# Mutating a nanobody against a tail fiber assembly protein

The target was a tail fiber assembly protein from Enterobacterales, or possibly one domain of it.

Target sequence: MKLTDENKRKPVITLHSIMEGSSSITQVFYDEDGDWQFFDSEIISETDYMVVGVNQIISVDNSLLFLPDMSLGEKVQRTSKSGGWEKF

Starting nanobody, numbered sequentially along the chain: QVQLQESGGGLVQPGGSLRLSCAASGSTSTIRSIGWYRQVPGKERELVATIWRTGIRAFADSARGRFTISRGNAKNTVYLQMNNLKPEDTAVYYCWSSVRLEGYSETWGQGTQVTVSS

In silico complex, binder last:
Amino acid sequence: MKLTDENKRKPVITLHSIMEGSSSITQVFYDEDGDWQFFDSEIISETDYMVVGVNQIISVDNSLLFLPDMSLGEKVQRTSKSGGWEKF
Amino acid sequence: QVQLQESGGGLVQPGGSLRLSCAASGSTSTIRSIGWYRQVPGKERELVATIWRTGIRAFADSARGRFTISRGNAKNTVYLQMNNLKPEDTAVYYCWSSVRLEGYSETWGQGTQVTVSS
């Protein structure tokens, strides 16, 4: 699945710190249920979870256009916003 | 197929609370997430809150800290508890679900009006 092929309104999981710009996306999950998660590799407090649409997360970080095609249960990471995505 | 039925909308004063319910019926084992959108006339529907099959709960920025989302004991009912309501929260609230059977699809409830006014 390519993120860019998803419905623009589909809810995705991210963090308040990512959406406000104090952190950056370094981990992306396409889980077994076909849901997307975008995290910064930090320990997550339950109160940090934020829901946005697919178009909103791409708007915050357009490097997500370079995500690989992901199968269910796959996850990728990078060391920085300018780094390449690597399966893990 | 999945059907969604909202209830619990109404008129409430600023600062008040309201509890919305969404009952899912039909092929409910195909549901992956259930959540809420809201729509003000003339604007696009906006995300409010979602609960995923995994149990993760997340909120849009406008709802953060004021709203909570939970599942009922039967797991096919989802509640949106709205506290400290403001006039800006006035909208039609729609229950929404993501469904996976032979691909992704979504279904919507009919909507329930929430009005926050003195």

All structures and binding outcomes described here were computed, and none was measured.

## Arginine 53 to tyrosine

The first candidate changed the binder's arginine 53 to tyrosine. This CDR2 arginine formed a salt bridge with Asp33, in a loop of the target. When it came to predicted binding, the candidate was worse than the starting design. The complex could not be modelled reliably, but a neutral ring cannot replace an ion pair, so the lost charge was a likely cause. Arg53 stayed.

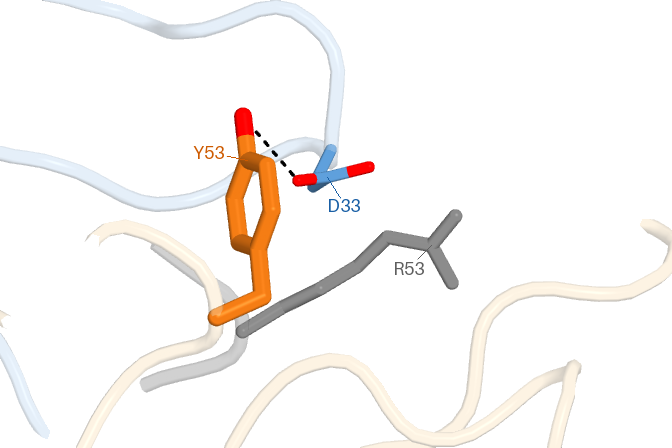
Arginine 53 to tyrosine beside target Asp33, with the old side chain gray, the new one orange and the target's residues blue. Each close-up shows one of several predicted models, with close polar atoms joined by dashes; the text goes by what most predictions agree on, which may be fewer bonds.

## Tryptophan 52 to histidine

Next door, the binder's Trp52 lay against the target's Pro11, Val12, Ile13, Asp35 and Val51. Changing tryptophan 52 to histidine was predicted to strongly disfavor complex formation, and the mutation was dropped. No trustworthy pose emerged. That patch is mostly hydrophobic, and a small, polar imidazole was probably a poor cover for it.

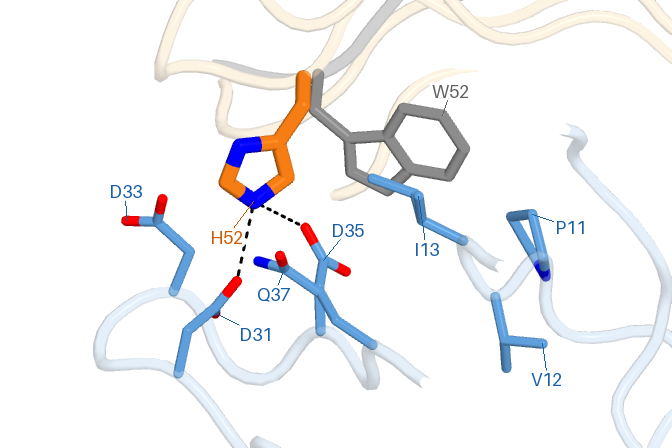
Tryptophan 52 to histidine, with target Pro11, Val12, Ile13, Asp31, Asp33, Asp35 and Gln37.

## Alanine 58 to lysine

The binder's Ala58, also in CDR2, rested on the target strand carrying Tyr49, Met50 and Val51. With alanine 58 changed to lysine, modelled binding appeared greatly diminished, and the two chains had no convincing arrangement. The neighboring binder residue, Phe59, hydrogen-bonded backbone to backbone with target Val51, so the chains ran very close here. There was probably no room for a long side chain, and the alanine was retained.

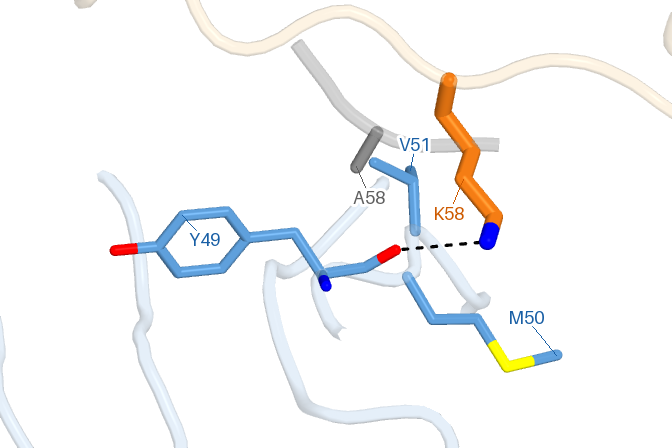
Alanine 58 to lysine, with target Tyr49, Met50 and Val51.

## Tryptophan 52 to arginine

This candidate changed tryptophan 52 to arginine, again replacing the binder ring that covered the target's Pro11, Val12, Ile13, Asp35 and Val51. Following the mutation, the nanobody was expected to bind more weakly, so it was set aside. Its pose was uncertain. Arginine could in principle pair with Asp35, but that apparently did not repay putting a charge against mostly nonpolar residues.

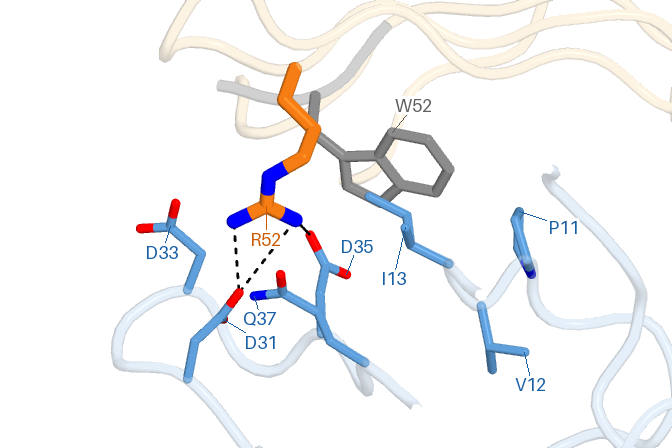
Tryptophan 52 to arginine, with target Pro11, Val12, Ile13, Asp31, Asp33, Asp35 and Gln37.

## Tyrosine 104 to glutamate

In CDR3, the binder's Tyr104 leaned on target Lys10. Compared with the best design so far, still the starting one, tyrosine 104 to glutamate was predicted to reduce affinity and was not kept. The glutamate found no lasting partner, although binder Arg64 picked up a hydrogen bond to target His16 elsewhere. Adding negative charge may have been unhelpful against a target already rich in acidic residues.

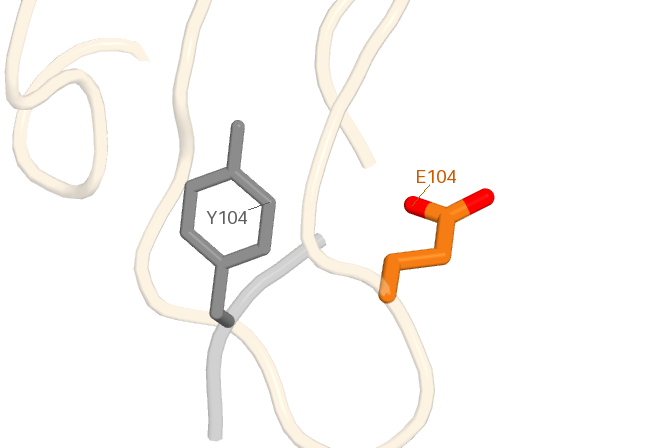
Tyrosine 104 to glutamate, with the old binder laid onto the new pose and no target residue near enough to draw.

## Isoleucine 56 to leucine

The binder's Ile56 in CDR2 nestled against target Ile13 and Tyr49. When isoleucine 56 was changed to leucine, predicted binding got worse, and the isoleucine stayed. Leucine reached the same two residues, while binder Trp52 lost touch with target Val12. The contacts offered little explanation, though moving the branch point of the side chain may have subtly spoiled the fit.

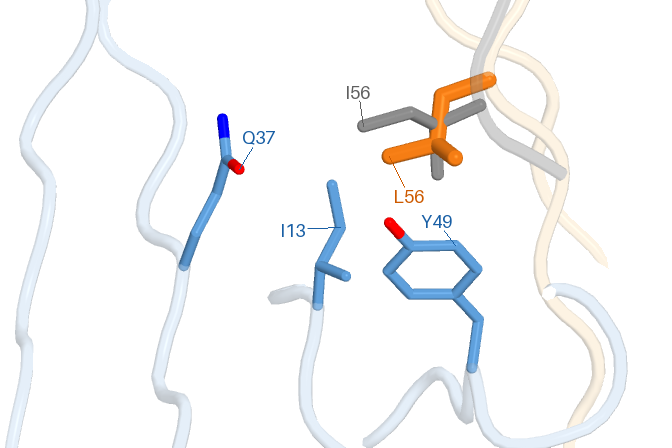
Isoleucine 56 to leucine, with target Ile13, Gln37 and Tyr49.

## Serine 98 to arginine

The binder's Ser98, in CDR3, had no consistent contact with the target. Changing serine 98 to arginine favored complex formation in the prediction, and this candidate became the best design so far.

The arginine formed a salt bridge with target Asp35, hydrogen-bonded to the backbone of Asp33 and lay along Lys10. Binder Tyr104 also gained contact with target Asn7. A long side chain able to donate several hydrogen bonds seemed well suited to this acidic stretch, enough to outweigh the nearby positive charge of Lys10.

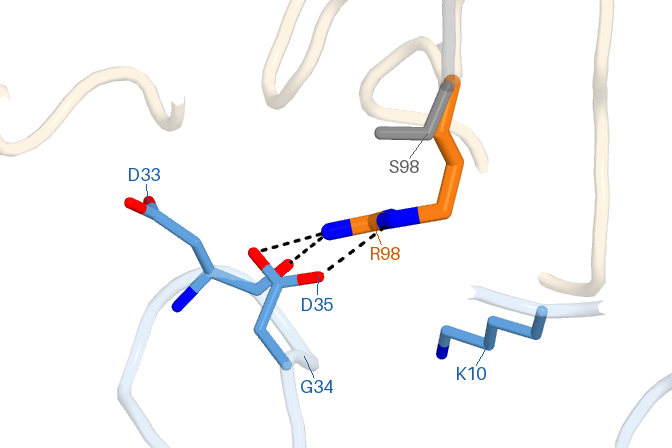
Serine 98 to arginine, with target Lys10, Asp33, Gly34 and Asp35.

## Serine 33 to lysine

With Arg98 now in place, the next mutation was serine 33 to lysine in the binder's CDR1. This serine also lacked a stable target contact. In the presence of the lysine, predicted binding appeared sharply diminished, and the candidate was discarded. Without a dependable pose the cause remained open, but lysine may have crowded the interface or brought too much positive charge near target Lys10.

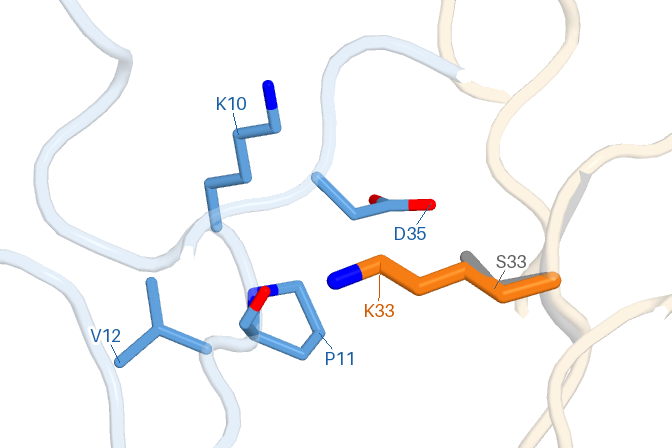
Serine 33 to lysine, laid onto the earlier design's pose, with target Lys10, Pro11, Val12 and Asp35.

## Tyrosine 104 to phenylalanine

The binder's Tyr104 now touched both Asn7 and Lys10 of the target. Following the mutation of tyrosine 104 to phenylalanine, the nanobody was predicted to bind more weakly than the best design so far, which stood.

The ring moved over to target Asp33 and Gly34. Binder Arg57 regained a salt bridge it had made with target Glu46 in the starting design, and binder Arg100 hydrogen-bonded to the backbone of target Glu32. A wholly nonpolar ring may have settled the loop less favorably, but the contacts alone did not account for the decline.

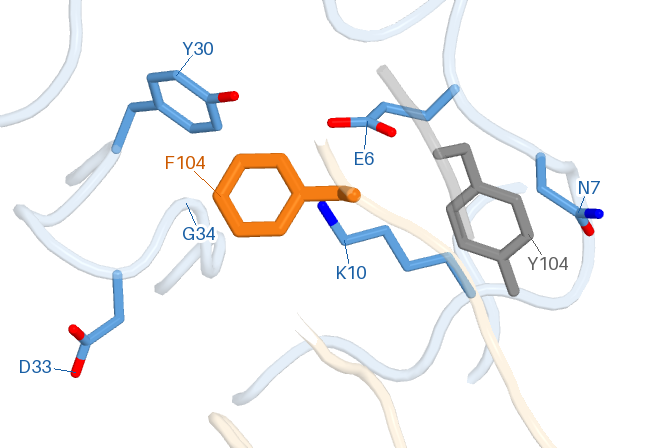
Tyrosine 104 to phenylalanine, with target Glu6, Asn7, Lys10, Tyr30, Asp33 and Gly34.

## Arginine 57 to proline

In the best design so far, the binder's Arg57 only grazed target Tyr49. Arginine 57 to proline was predicted to reduce affinity greatly and was rejected. Proline brushed Tyr49 just as lightly, but binder Trp52 lost target Val51 and binder Ile56 lost target Ile13. Proline restricts the backbone and removes its amide hydrogen, so it probably distorted the CDR2 segment that positioned those neighbors.

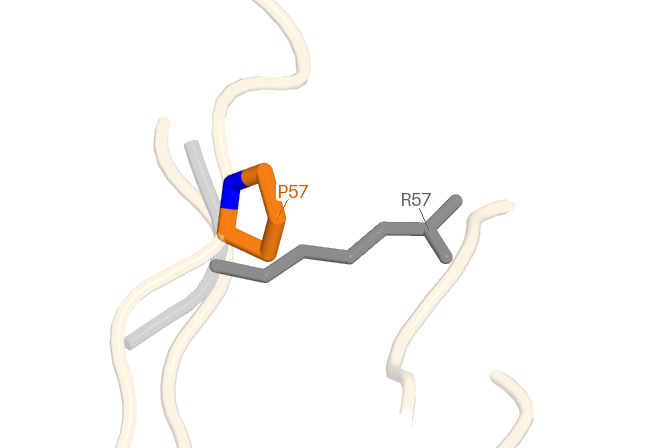
Arginine 57 to proline, with no target residue near enough to draw.

## Arginine 98 to histidine

This candidate changed the binder's arginine 98 to histidine, replacing the side chain that engaged target Asp35, Lys10 and the Asp33 backbone. Here computed binding got worse, and the arginine was kept. Histidine managed only a hydrogen bond to Asp35. Binder Tyr104 lost target Asn7, while binder Glu44 gained a salt bridge with target Arg9. Shorter and mostly uncharged, histidine probably could not span the site as arginine had.

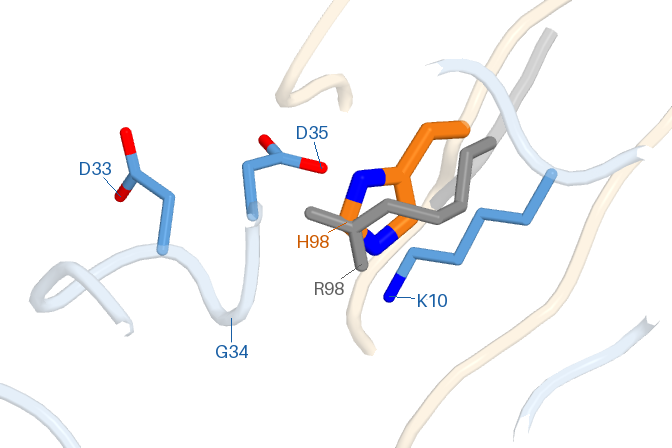
Arginine 98 to histidine, with target Lys10, Asp33, Gly34 and Asp35.

## Arginine 98 to lysine

Arginine 98 to lysine put a different positive group in place of the one facing target Lys10, Asp33 and Asp35. The prediction was that it strongly disfavored complex formation, so Arg98 again remained.

Yet lysine preserved the Asp35 salt bridge, the hydrogen bond to the Asp33 backbone and the packing against Lys10, and binder Glu44 again paired with target Arg9. These contacts did not explain so large a drop. Arginine's broad, flat guanidinium group may have mattered in a way that charge alone did not.

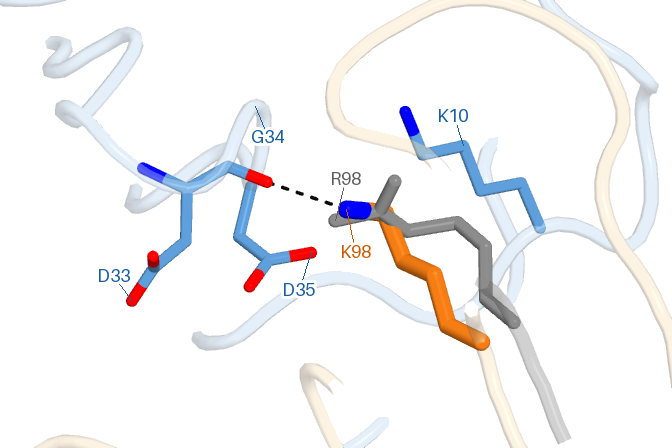
Arginine 98 to lysine, with target Lys10, Asp33, Gly34 and Asp35.

## Tryptophan 52 to phenylalanine

At this stage the binder's Trp52 covered target Pro11, Ile13, Asp35 and Val51. With tryptophan 52 changed to phenylalanine, modelled binding appeared enhanced, and the candidate, carrying both Phe52 and Arg98, became the best design so far.

Phenylalanine touched the same four residues, so the gain came with no new partner. Taken with histidine and arginine, the result suggested that the patch preferred a hydrophobic aromatic ring, and that the more compact phenyl fitted better than the indole.

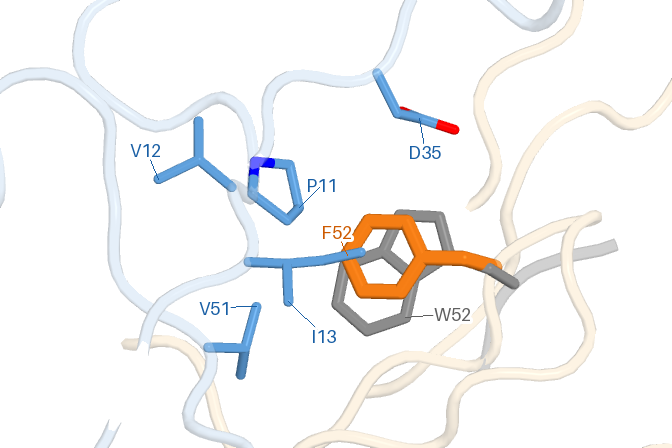
Tryptophan 52 to phenylalanine, with target Pro11, Val12, Ile13, Asp35 and Val51.

## Tyrosine 104 to glutamine

In the Phe52 design, the binder's Tyr104 touched only target Asn7. Following the mutation of tyrosine 104 to glutamine, the nanobody was expected to bind about as strongly as before, and the tyrosine was left in place.

Glutamine made no persistent contact. Binder Leu101 came away from target Asp33 and Leu72, and binder Glu102 lost its hydrogen bond to target Tyr30, while binder Arg32 gained packing against Asp33. The contacts of this part of CDR3 thus seemed fairly dispensable. Glutamine's neutrality might explain why it was tolerated when glutamate was not, though the two were tried in different backgrounds.

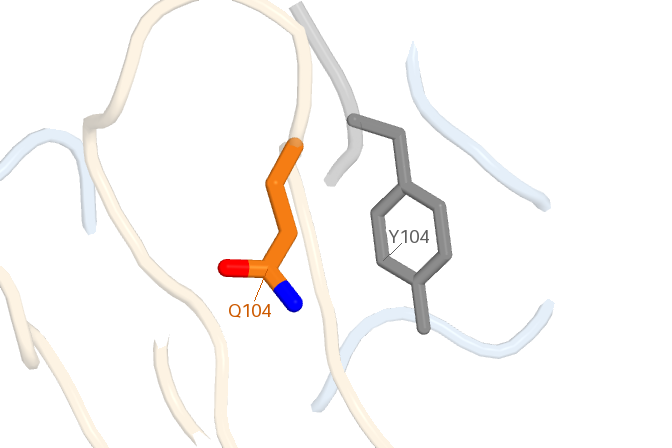
Tyrosine 104 to glutamine, with the old binder laid onto the new pose and no target residue near enough to draw.

## Alanine 58 to leucine

The binder's Ala58 still sat against target Tyr49, Met50 and Val51. Relative to the best design so far, alanine 58 to leucine was predicted to cause a large loss of affinity, and it was not adopted. No credible complex was obtained. Since a hydrophobic side chain fared as poorly as the charged lysine had, bulk was the likely problem for both.

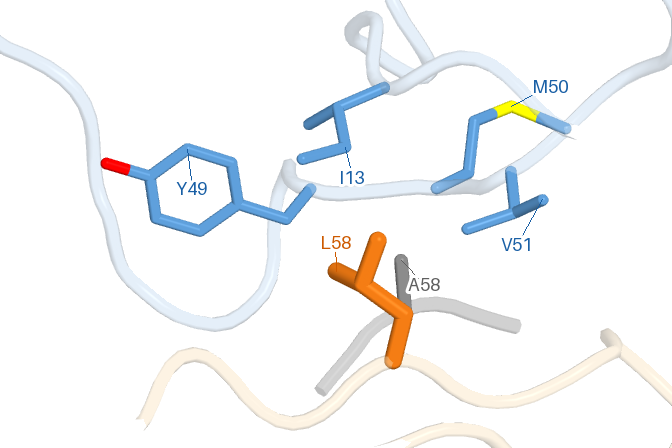
Alanine 58 to leucine, with target Ile13, Tyr49, Met50 and Val51.

## Tyrosine 104 to tryptophan

Tyrosine 104 to tryptophan enlarged the binder ring that rested on target Asn7. Predicted binding stayed about where it was, and the best design so far kept its tyrosine. The indole spread across target Asn7, Arg9 and Lys10, but binder Leu101 lost its packing with target Leu72, as did binder Glu102 with target Tyr30. Gains and losses may have cancelled, or this region may simply have contributed little.

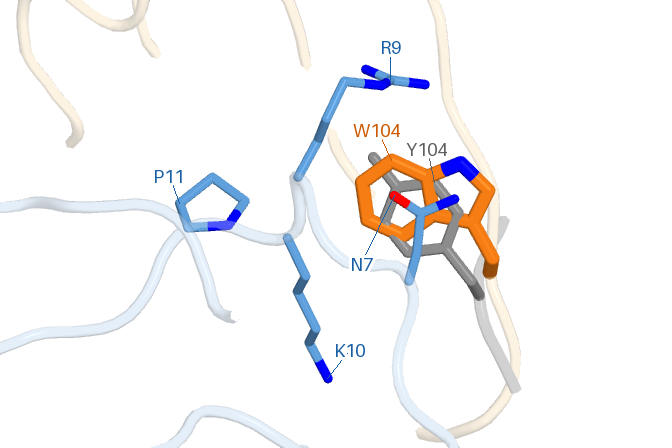
Tyrosine 104 to tryptophan, with target Asn7, Arg9, Lys10 and Pro11.

## The overall best design

The best design carried two mutations, serine 98 to arginine and tryptophan 52 to phenylalanine. It was predicted to bind far better than the starting nanobody, and its interface was modelled with confidence.

Final sequence: QVQLQESGGGLVQPGGSLRLSCAASGSTSTIRSIGWYRQVPGKERELVATIFRTGIRAFADSARGRFTISRGNAKNTVYLQMNNLKPEDTAVYYCWSRVRLEGYSETWGQGTQVTVSS

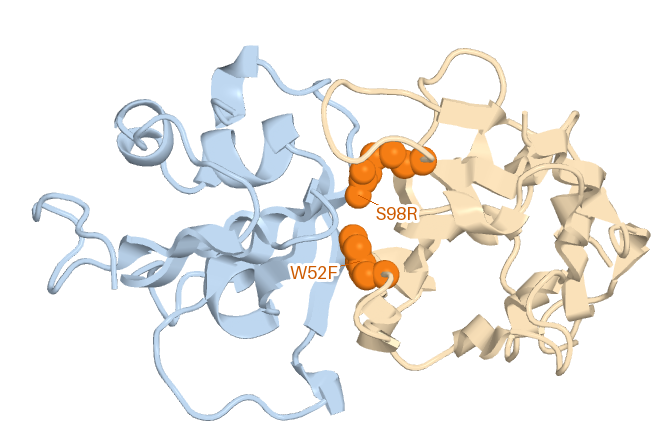
The whole final complex, with the target pale blue, the binder pale orange and the side chains that differ from the start as orange spheres.

## What this target wants from a binder

The predictions favored a close hydrophobic fit between CDR2 and the target strands bearing Pro11, Ile13 and Tyr49 to Val51. Binder position 52 did best with phenylalanine and poorly with polar or charged side chains. Position 56 preferred isoleucine to leucine, and position 58 needed to stay small, beside the backbone hydrogen bond from Phe59. Binder Leu47 and Trp96 added packing on target Pro11, though neither was varied.

At the target's acidic Asp33 and Asp35, the predictions favored arginine. Binder Arg53 paired with Asp33, as did the untested Arg32, and Arg98 reached Asp35, where neither histidine nor lysine could stand in. Position 104 was more forgiving, accepting tyrosine, glutamine or tryptophan, but not glutamate or phenylalanine in the designs where they were tried. The largest predicted penalties, and so the changes most worth avoiding, were bulk at binder position 58, proline at 57, histidine at 52 and lysine at 33 or 98.